# Nanobody mutations against a Rossellomorea HIT family hydrolase

A glutamate on a strand of the target, a HIT family hydrolase from Rossellomorea, lay between two loops of the starting nanobody. Every structure and binding effect described here was computed, and none was observed experimentally.

Target: MNCIGCRLANEQENVHVVYETATLTCILDYMPFNPGHVLILPKQHATEVEKLDPRIAIDIMEASRFLSNVVKAAFNPDGITIIQNGGEFNDLDHYHMHVIPRFEGQDFAEFFSEEGEPAQEEDLAQAAQKLIRVIKEMEQHARV

Starting nanobody: EVQLVESGGGLVQAGGSLRLSCVASGISISNDTMAWYRQPPGNERDWVATIANDDLGYADSVKGRFTVSRDNAKNTLYLQMNSLEPEDTATYYCWDSGNKIWGQGTLVTVSS

Folding the sequences together gives this model.
């Protein structure tokens, strides 16, 4: 795999995987805009949204709905931003959807800077634990 | 010791079929996300198929031709490969996502 995104999704080394399906790997962004910033990556390589297998595109949207609920429960944000970059703005050369918790008072323009700072590993581990705990609780209650 | 051991590879003509096995020892695979990857000669490892609980995922290039399954009683992951093409020639590897371990691989050669 020459693609960085493919390695993140499939080899999963040095990443915090919070949610995984048969077609998707969902990890924490190592340069988060806020704690709980999640990336949704398909396991199959694709660079652009319009080149995604239609079934995988549906899987991504369903995961974004689920993870939005998870992030809201775990971090109590004022809102969620979902974005996807294409072309020269895709820094992985692999499709990924951002699910970003937002808080009132944060400048809108700051979220379009691609020069975030690396998070401390301890902070990433804590964020992962919160998300995983919430996911387990939601999956246990899904049939009630 | 935790190990994944693949078997079932070999030489087959285009249009043929093979069934690969990946036997796990030292762990149970029944609750793990498991996958098959392949490395064509001189190329990097590519994702082939994943089984996650009851969900199955396939790469576009193998969809409809390959089937991943598992037998929990035998602690074994399978890959049924049908309608094989020369482009399927690769070393096939088993992956356990939960333990982040690879098997040693089994070579599949598809002749035209």
């Amino acid at each position: 795999m020459n693609c960085i995104g493919c390695r993140l999704a499939n080899e999963q080394e040095n990443v915090h995987v919070v949610y995984e399906t048969a077609t998707l790997t969902c990890i924490l962004d190592y340069m988060p805009f806020n704690p709980g910033h999640v990336l949704i990556l398909p396991k199959q390589h694709a660079t652009e949204v319009e080149k995604l297998d239609p079934r995988i595109a549906i899987d991504i949207m369903e995961a974004s709905r689920f993870l939005s609920n998870v992030v809201k429960a775990a971090f109590n944000p004022d809102g969620i931003t979902i974005i996807q970059n294409g072309g020269e703005f895709n820094d992985l050369d692999h499709y990924h959807m951002h699910v970003i918790p937002r808080f009132e008072g944060q400048d809108f323009a700051e979220f379009f800077s691609e020069e975030g700072e690396p998070a401390q590993e301890e902070d990433l581990a804590q964020a992962a634990q919160k998300l995983i705990r919430v996911i387990k609780e939601m999956e246990q209650h899904a049939r009630v | 010791e935790v190990q994944l051991v693949e078997s079932g590879g070999g030489l087959v003509q285009a249009g043929g079929s093979l069934r690969l096995s990946c036997v796990a020892s030292g762990i149970s695979i029944s609750n793990d996300t498991m996958a098959w990857y392949r490395q064509p000669p001189g190329n990097e490892r590519d994702w082939v198929a994943t089984i996650a609980n009851d969900d199955l995922g396939y790469a576009d290039s193998v969809k409809g031709r390959f089937t991943v399954s598992r037998d929990n009683a035998k602690n074994t992951l399978y890959l049924q490969m049908n309608s094989l093409e020369p482009e399927d020639t690769a070393t096939y590897y088993c992956w356990d996502s939960g333990n982040k371990i690879w098997g040693q691989g089994t070579l599949v050669t598809v002749s035209s």

Residues are numbered sequentially along each chain, without an antibody scheme. The glutamate, target Glu20, packed against binder Thr33 and hydrogen-bonded to binder Ser97. The binder's CDR2 covered target Ala22, while its framework residues Tyr37 and Trp47 rested on target Asn10. Each variant was built from and compared with the reference, the best design up to that point.

## L56I and S97R

Under L56I and S97R, interaction with the target was predicted to be disfavoured. Binder Leu56 in CDR2 had grazed target Ala22, and Ser97 in CDR3 had hydrogen-bonded to target Gln12 and Glu20. The variant had no reliable pose, leaving the cause unclear, and the starting design remained the reference.

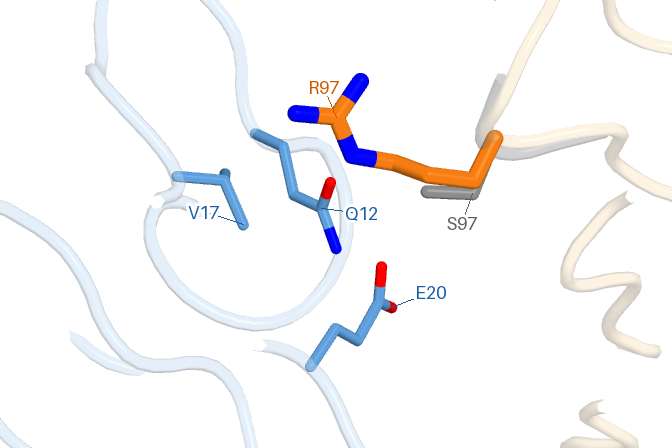
S97R laid onto the earlier pose near Gln12, Val17 and Glu20, with the old side chain gray, the new one orange and target residues blue. The close-ups each come from a single predicted structure, whose polar contacts are dashed; the description keeps to bonds found in a majority of the models.

## A52K and S97R

Following A52K and S97R, predicted binding was greatly enhanced. In CDR2, Ala52 had packed on target Ala22; Lys52 reached further, touching target Thr21, hydrogen-bonding to the Glu20 backbone and forming a salt bridge with Glu139. Binder Arg97 paired with target Glu11 and Glu20 and lay against Val17. Elsewhere, binder Tyr37 and Trp95 settled on target Glu11, and binder Glu44 paired with target Arg7.

Long, positive side chains plausibly suited this acidic surface, although neither mutation was tested alone. Both were carried into the new reference.

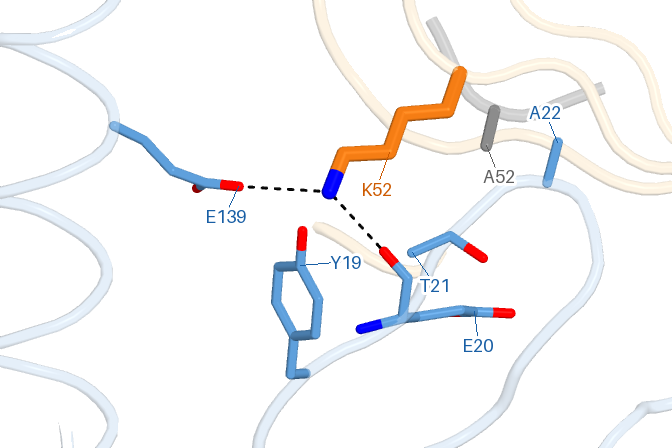
A52K beside target Glu20, Thr21, Ala22 and Glu139.

## K52R and W95Y

For K52R with W95Y, the computed call was much worse. Arginine kept the charge that binder Lys52 had offered target Glu139, but with a broader tip, and tyrosine shrank the CDR3 ring that had covered target Glu11. No dependable pose emerged, so either change could have been responsible.

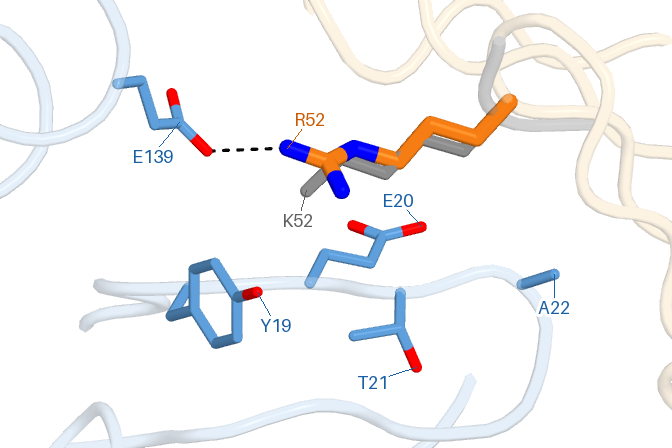
K52R near target Glu20, Thr21 and Glu139.

## G57Y and R97Y

The modelled interface after G57Y and R97Y was far less stable. A bulky ring replaced binder Gly57, which had skimmed target Ala22 and Thr23, and neutral Tyr97 could not form the arginine's salt bridges. Crowding or lost charge may have mattered, but the placement was too uncertain to tell.

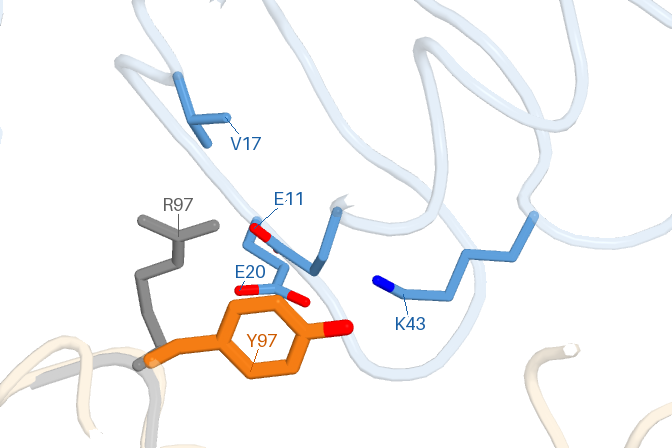
R97Y overlaid on the earlier pose, with target Glu11, Val17, Glu20 and Lys43.

## W95Q and R97I

Carrying W95Q and R97I, the binder was predicted to be severely impaired relative to the reference. It gave up both the ring and the positive charge that had met target Glu11, and no convincing pose was found. Isoleucine, being nonpolar, had little to offer the nearby carboxylates.

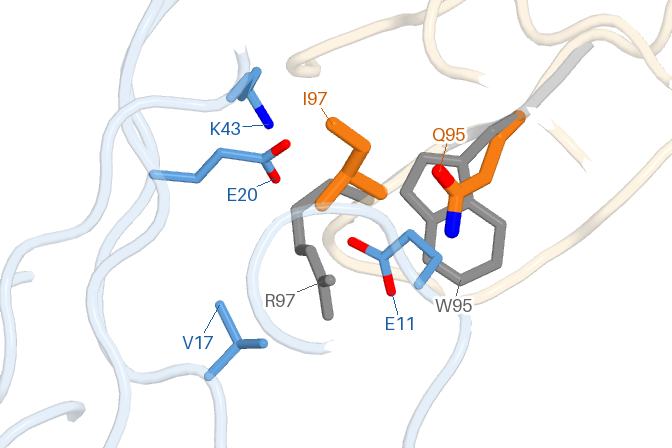
R97I and W95Q on the earlier pose, near target Glu11, Val17 and Glu20.

## L56F and R97V

With L56F and R97V, the predicted interaction was strongly disfavoured. Phenylalanine enlarged a binder residue that had only brushed target Ala22, while valine removed the charge facing target Glu11 and Glu20. Without a settled pose, their effects could not be separated.

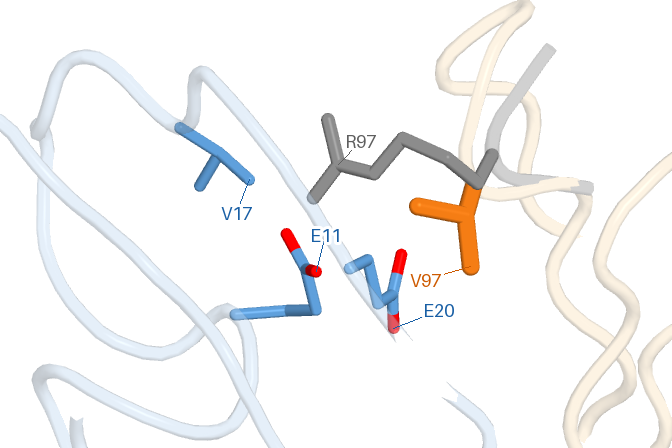
R97V superposed on the earlier pose beside target Glu11, Val17 and Glu20.

## K52H and G57L

After K52H and G57L, computed binding was sharply reduced, and the binder could not be placed reliably. Histidine, shorter and mostly neutral, was probably a poor substitute for lysine opposite target Glu139. Leucine also added bulk close to target Ala22 and Thr23.

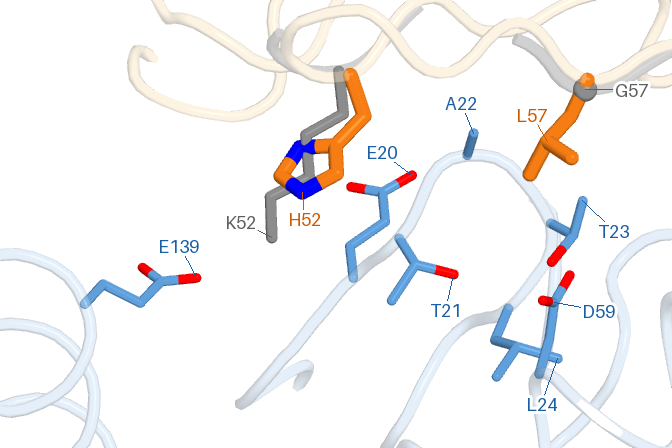
K52H and G57L on the earlier pose, near target Glu20, Ala22, Thr23 and Glu139.

## T33Y and A59H

The prediction for T33Y with A59H was much worse. Binder Thr33 in CDR1 had packed on target Glu20, and Ala59 in CDR2 had lightly touched target Gln44. The larger rings may not have fitted, though there was no trustworthy pose to confirm this.

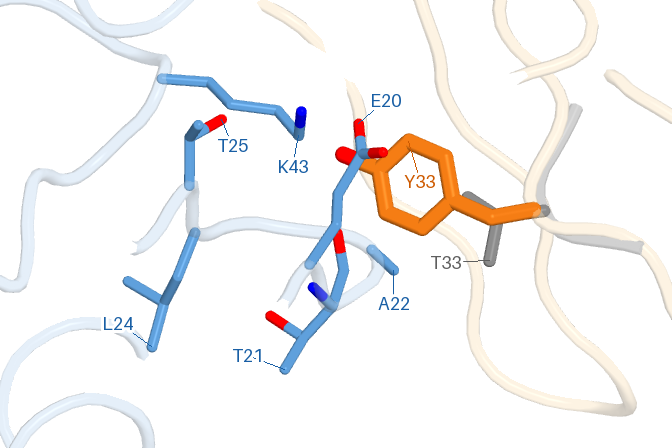
T33Y laid onto the earlier pose near target Glu20, Thr21, Ala22 and Lys43.

## K52N and A59Q

K52N and A59Q gave an interface expected to be far less stable, with no clear pose. Asparagine lacked the reach and charge that had linked binder Lys52 to target Glu139, and glutamine added bulk beside target Gln44. Either could have contributed.

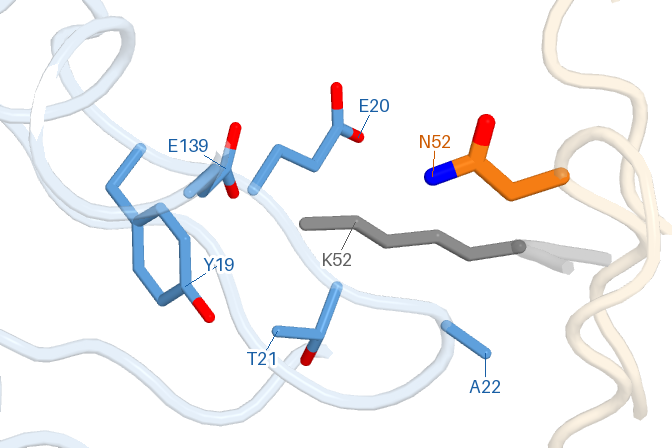
K52N with target Glu20, Thr21 and Glu139.

## W95N and R97S

With W95N and R97S, the binder was essentially unchanged in predicted binding. Asn95 made no lasting contact, while Ser97 hydrogen-bonded to target Gln12 and Glu20 in place of the arginine's salt bridges. Binder Lys52 also lost its pairing with target Glu139, but framework Arg45 gained one with target Glu11.

These new polar contacts may have compensated, so neither Trp95 nor Arg97 was indispensable. The reference was kept.

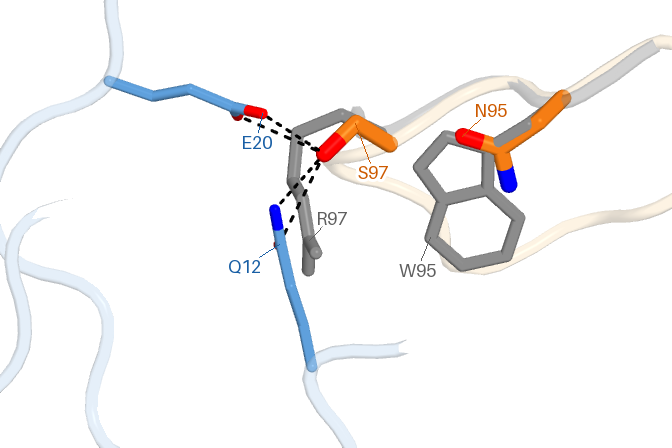
R97S and W95N near target Gln12 and Glu20, with the old binder laid onto the new pose.

## W95H and R97L

Under W95H and R97L, the modelled interaction was disfavoured. The binder shifted: His95 left target Glu11 and hydrogen-bonded to the Asn10 backbone, and Leu97 packed on target Gln12 without replacing the arginine's salt bridges. Binder Thr33 gained a hydrogen bond to target Glu20, but binder Glu44 lost its pairing with target Arg7. The new contacts apparently fell short of the old.

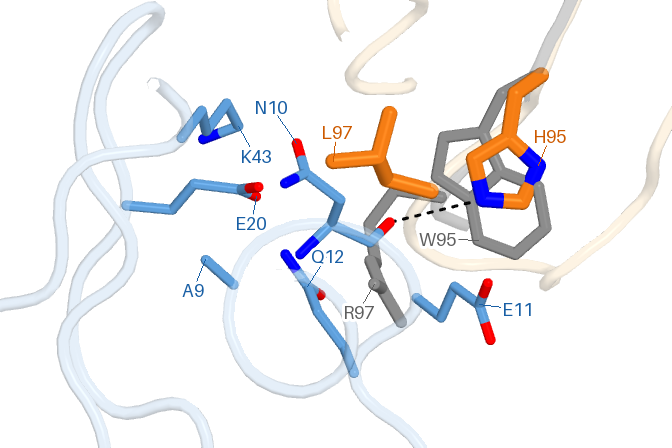
R97L and W95H near target Asn10, Glu11, Gln12 and Glu20, with the old binder laid onto the new pose.

## L56Q and R97Y

Following L56Q and R97Y, predicted binding dropped steeply and no stable placement emerged. Glutamine made the binder more polar beside target Ala22, and tyrosine again removed the charge facing target Glu11 and Glu20. Tyr97 had now fared badly with different partners, suggesting that it fitted poorly.

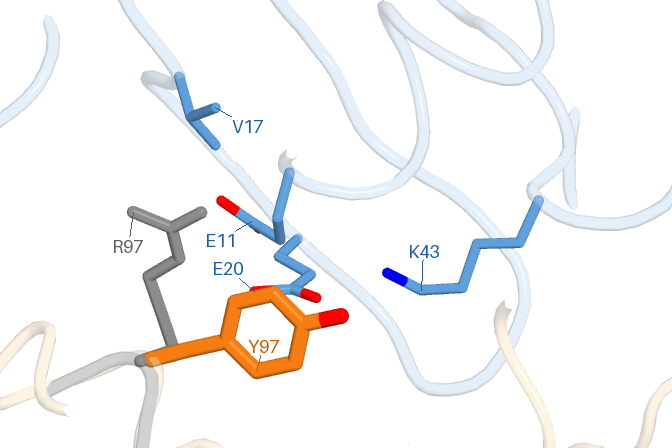
R97Y on the earlier pose beside target Glu11, Val17, Glu20 and Lys43.

## Y58I and G98E

For Y58I with G98E, the computed call was better. Binder Tyr58 in CDR2 had only grazed target Gln44, and Ile58 made no persistent contact; nor did either residue at position 98 in CDR3. The contacts did not explain the gain. Both mutations entered the new reference.

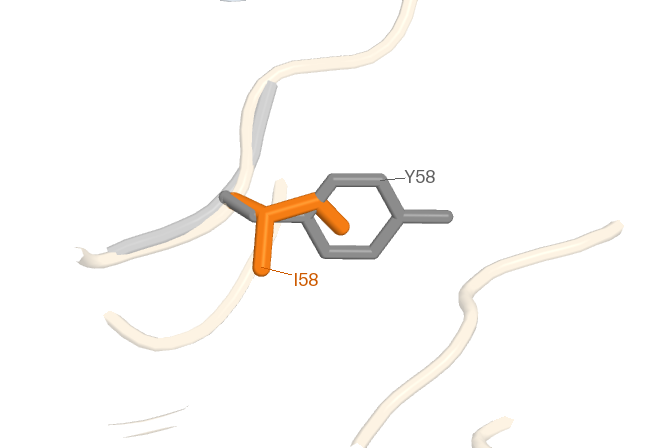
Y58I, with no target residue close enough to be drawn.

## S30G and L56F

The interface after S30G and L56F was predicted to be more stable. Position 30 in CDR1 had no steady contact before or after. Binder Leu56 had skimmed target Ala22, Thr23 and Arg55, whereas Phe56 hydrogen-bonded to that arginine through its backbone. Neighbouring binder Asp55 gained a salt bridge to the same arginine and packed on target Ala22.

The benefit may have come from CDR2 sitting differently, though neither mutation was isolated. Both were carried into the new reference.

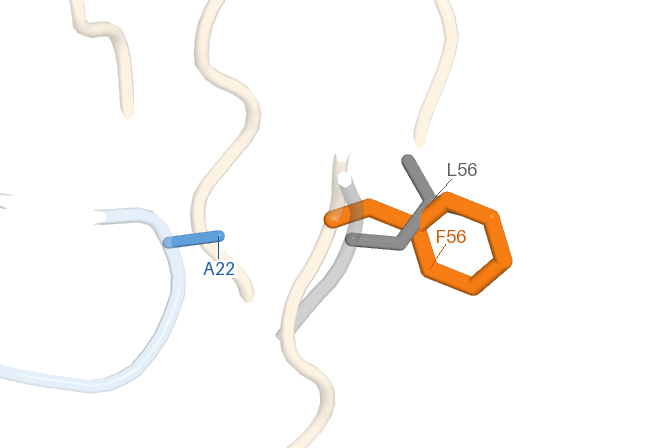
L56F beside target Ala22.

## F56Y and R97F

Carrying F56Y and R97F, the binder was expected to bind far less well than the reference, and its pose was unresolved. Tyrosine added a hydroxyl to the residue whose backbone had held target Arg55. Phenylalanine put an uncharged ring among the target's glutamates, echoing the Tyr97 variants.

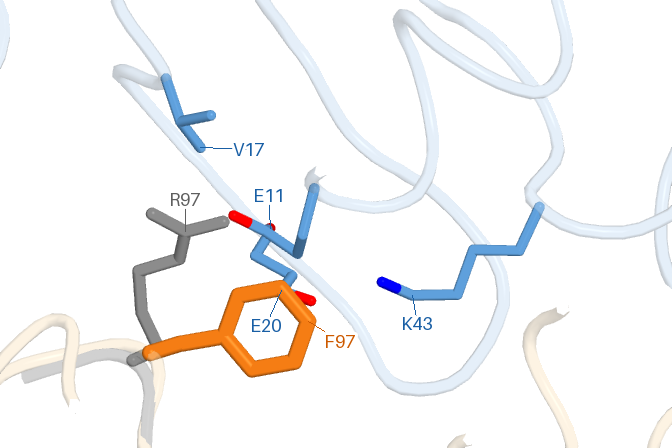
R97F overlaid on the earlier pose near target Glu11, Val17 and Glu20.

## F56V and A59V

Under F56V and A59V, the computed interaction was heavily disfavoured. Val56 only brushed target Ala22, and the backbone bond to target Arg55 disappeared along with binder Asp55's salt bridge and packing. Val59 packed on target Gln44, but binder Asp60 came close to the like-charged target Asp53. Lost pairing and added repulsion plausibly outweighed that packing.

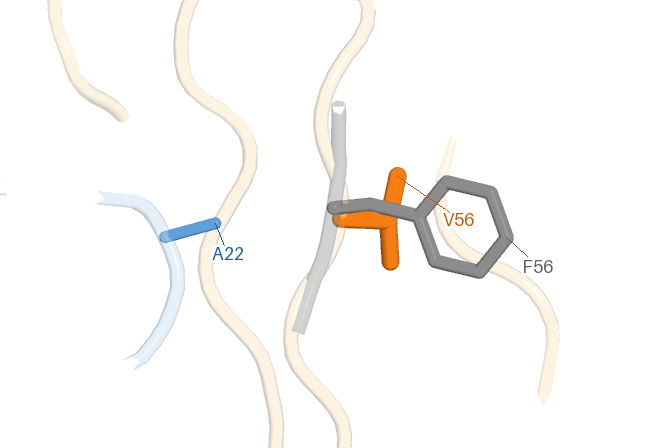
F56V beside target Ala22.

## D55G and R97K

Following D55G and R97K, predicted binding was greatly reduced, with no credible pose. Glycine removed the binder carboxylate that had paired with target Arg55. Lysine kept the positive charge but lacked the forked tip with which arginine had spanned target Glu11 and Glu20. Neither could be blamed alone.

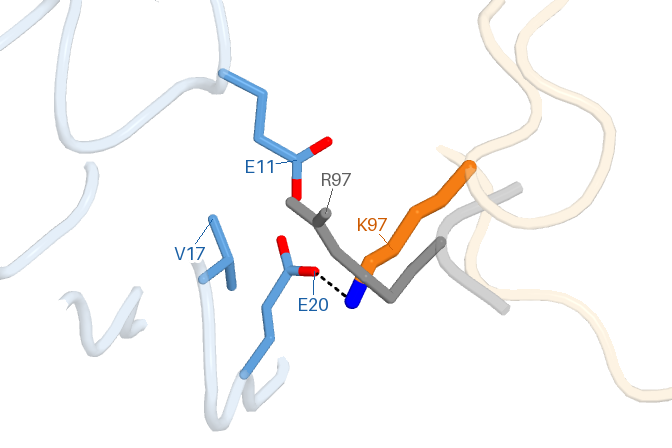
R97K with target Glu11, Val17 and Glu20.

## The best design and the target's preferences

The best design carried S30G, A52K, L56F, Y58I, S97R and G98E. It was predicted to bind far better than the start, with a confidently modelled interface.

Final nanobody: EVQLVESGGGLVQAGGSLRLSCVASGISIGNDTMAWYRQPPGNERDWVATIKNDDFGIADSVKGRFTVSRDNAKNTLYLQMNSLEPEDTATYYCWDRENKIWGQGTLVTVSS

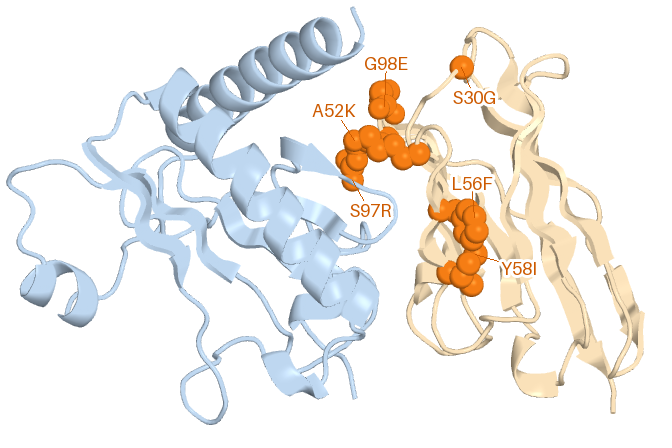
The final complex, with the target pale blue, the binder pale orange and side chains that differ from the start as orange spheres.

The predictions favoured complementary charges: binder Lys52 for target Glu139 and the Glu20 backbone, Arg97 for target Glu11 and Glu20, Asp55 for target Arg55, and Lys63 for target Asp53. Serine was a workable alternative at 97 when accompanied by Asn95. Phenylalanine was preferred at 56, where its backbone met target Arg55.

Packing came from compact binder Thr33 on target Glu20 and from the binder's aromatic Tyr37, Trp47, Trp95 and Trp102 over target Asn10 and Glu11.

Because mutations came in pairs, the cautions are tentative. The predictions argued against replacing Lys52, even with arginine, against aromatic or aliphatic residues at 97, and against extra bulk at binder positions 33, 57 and 59.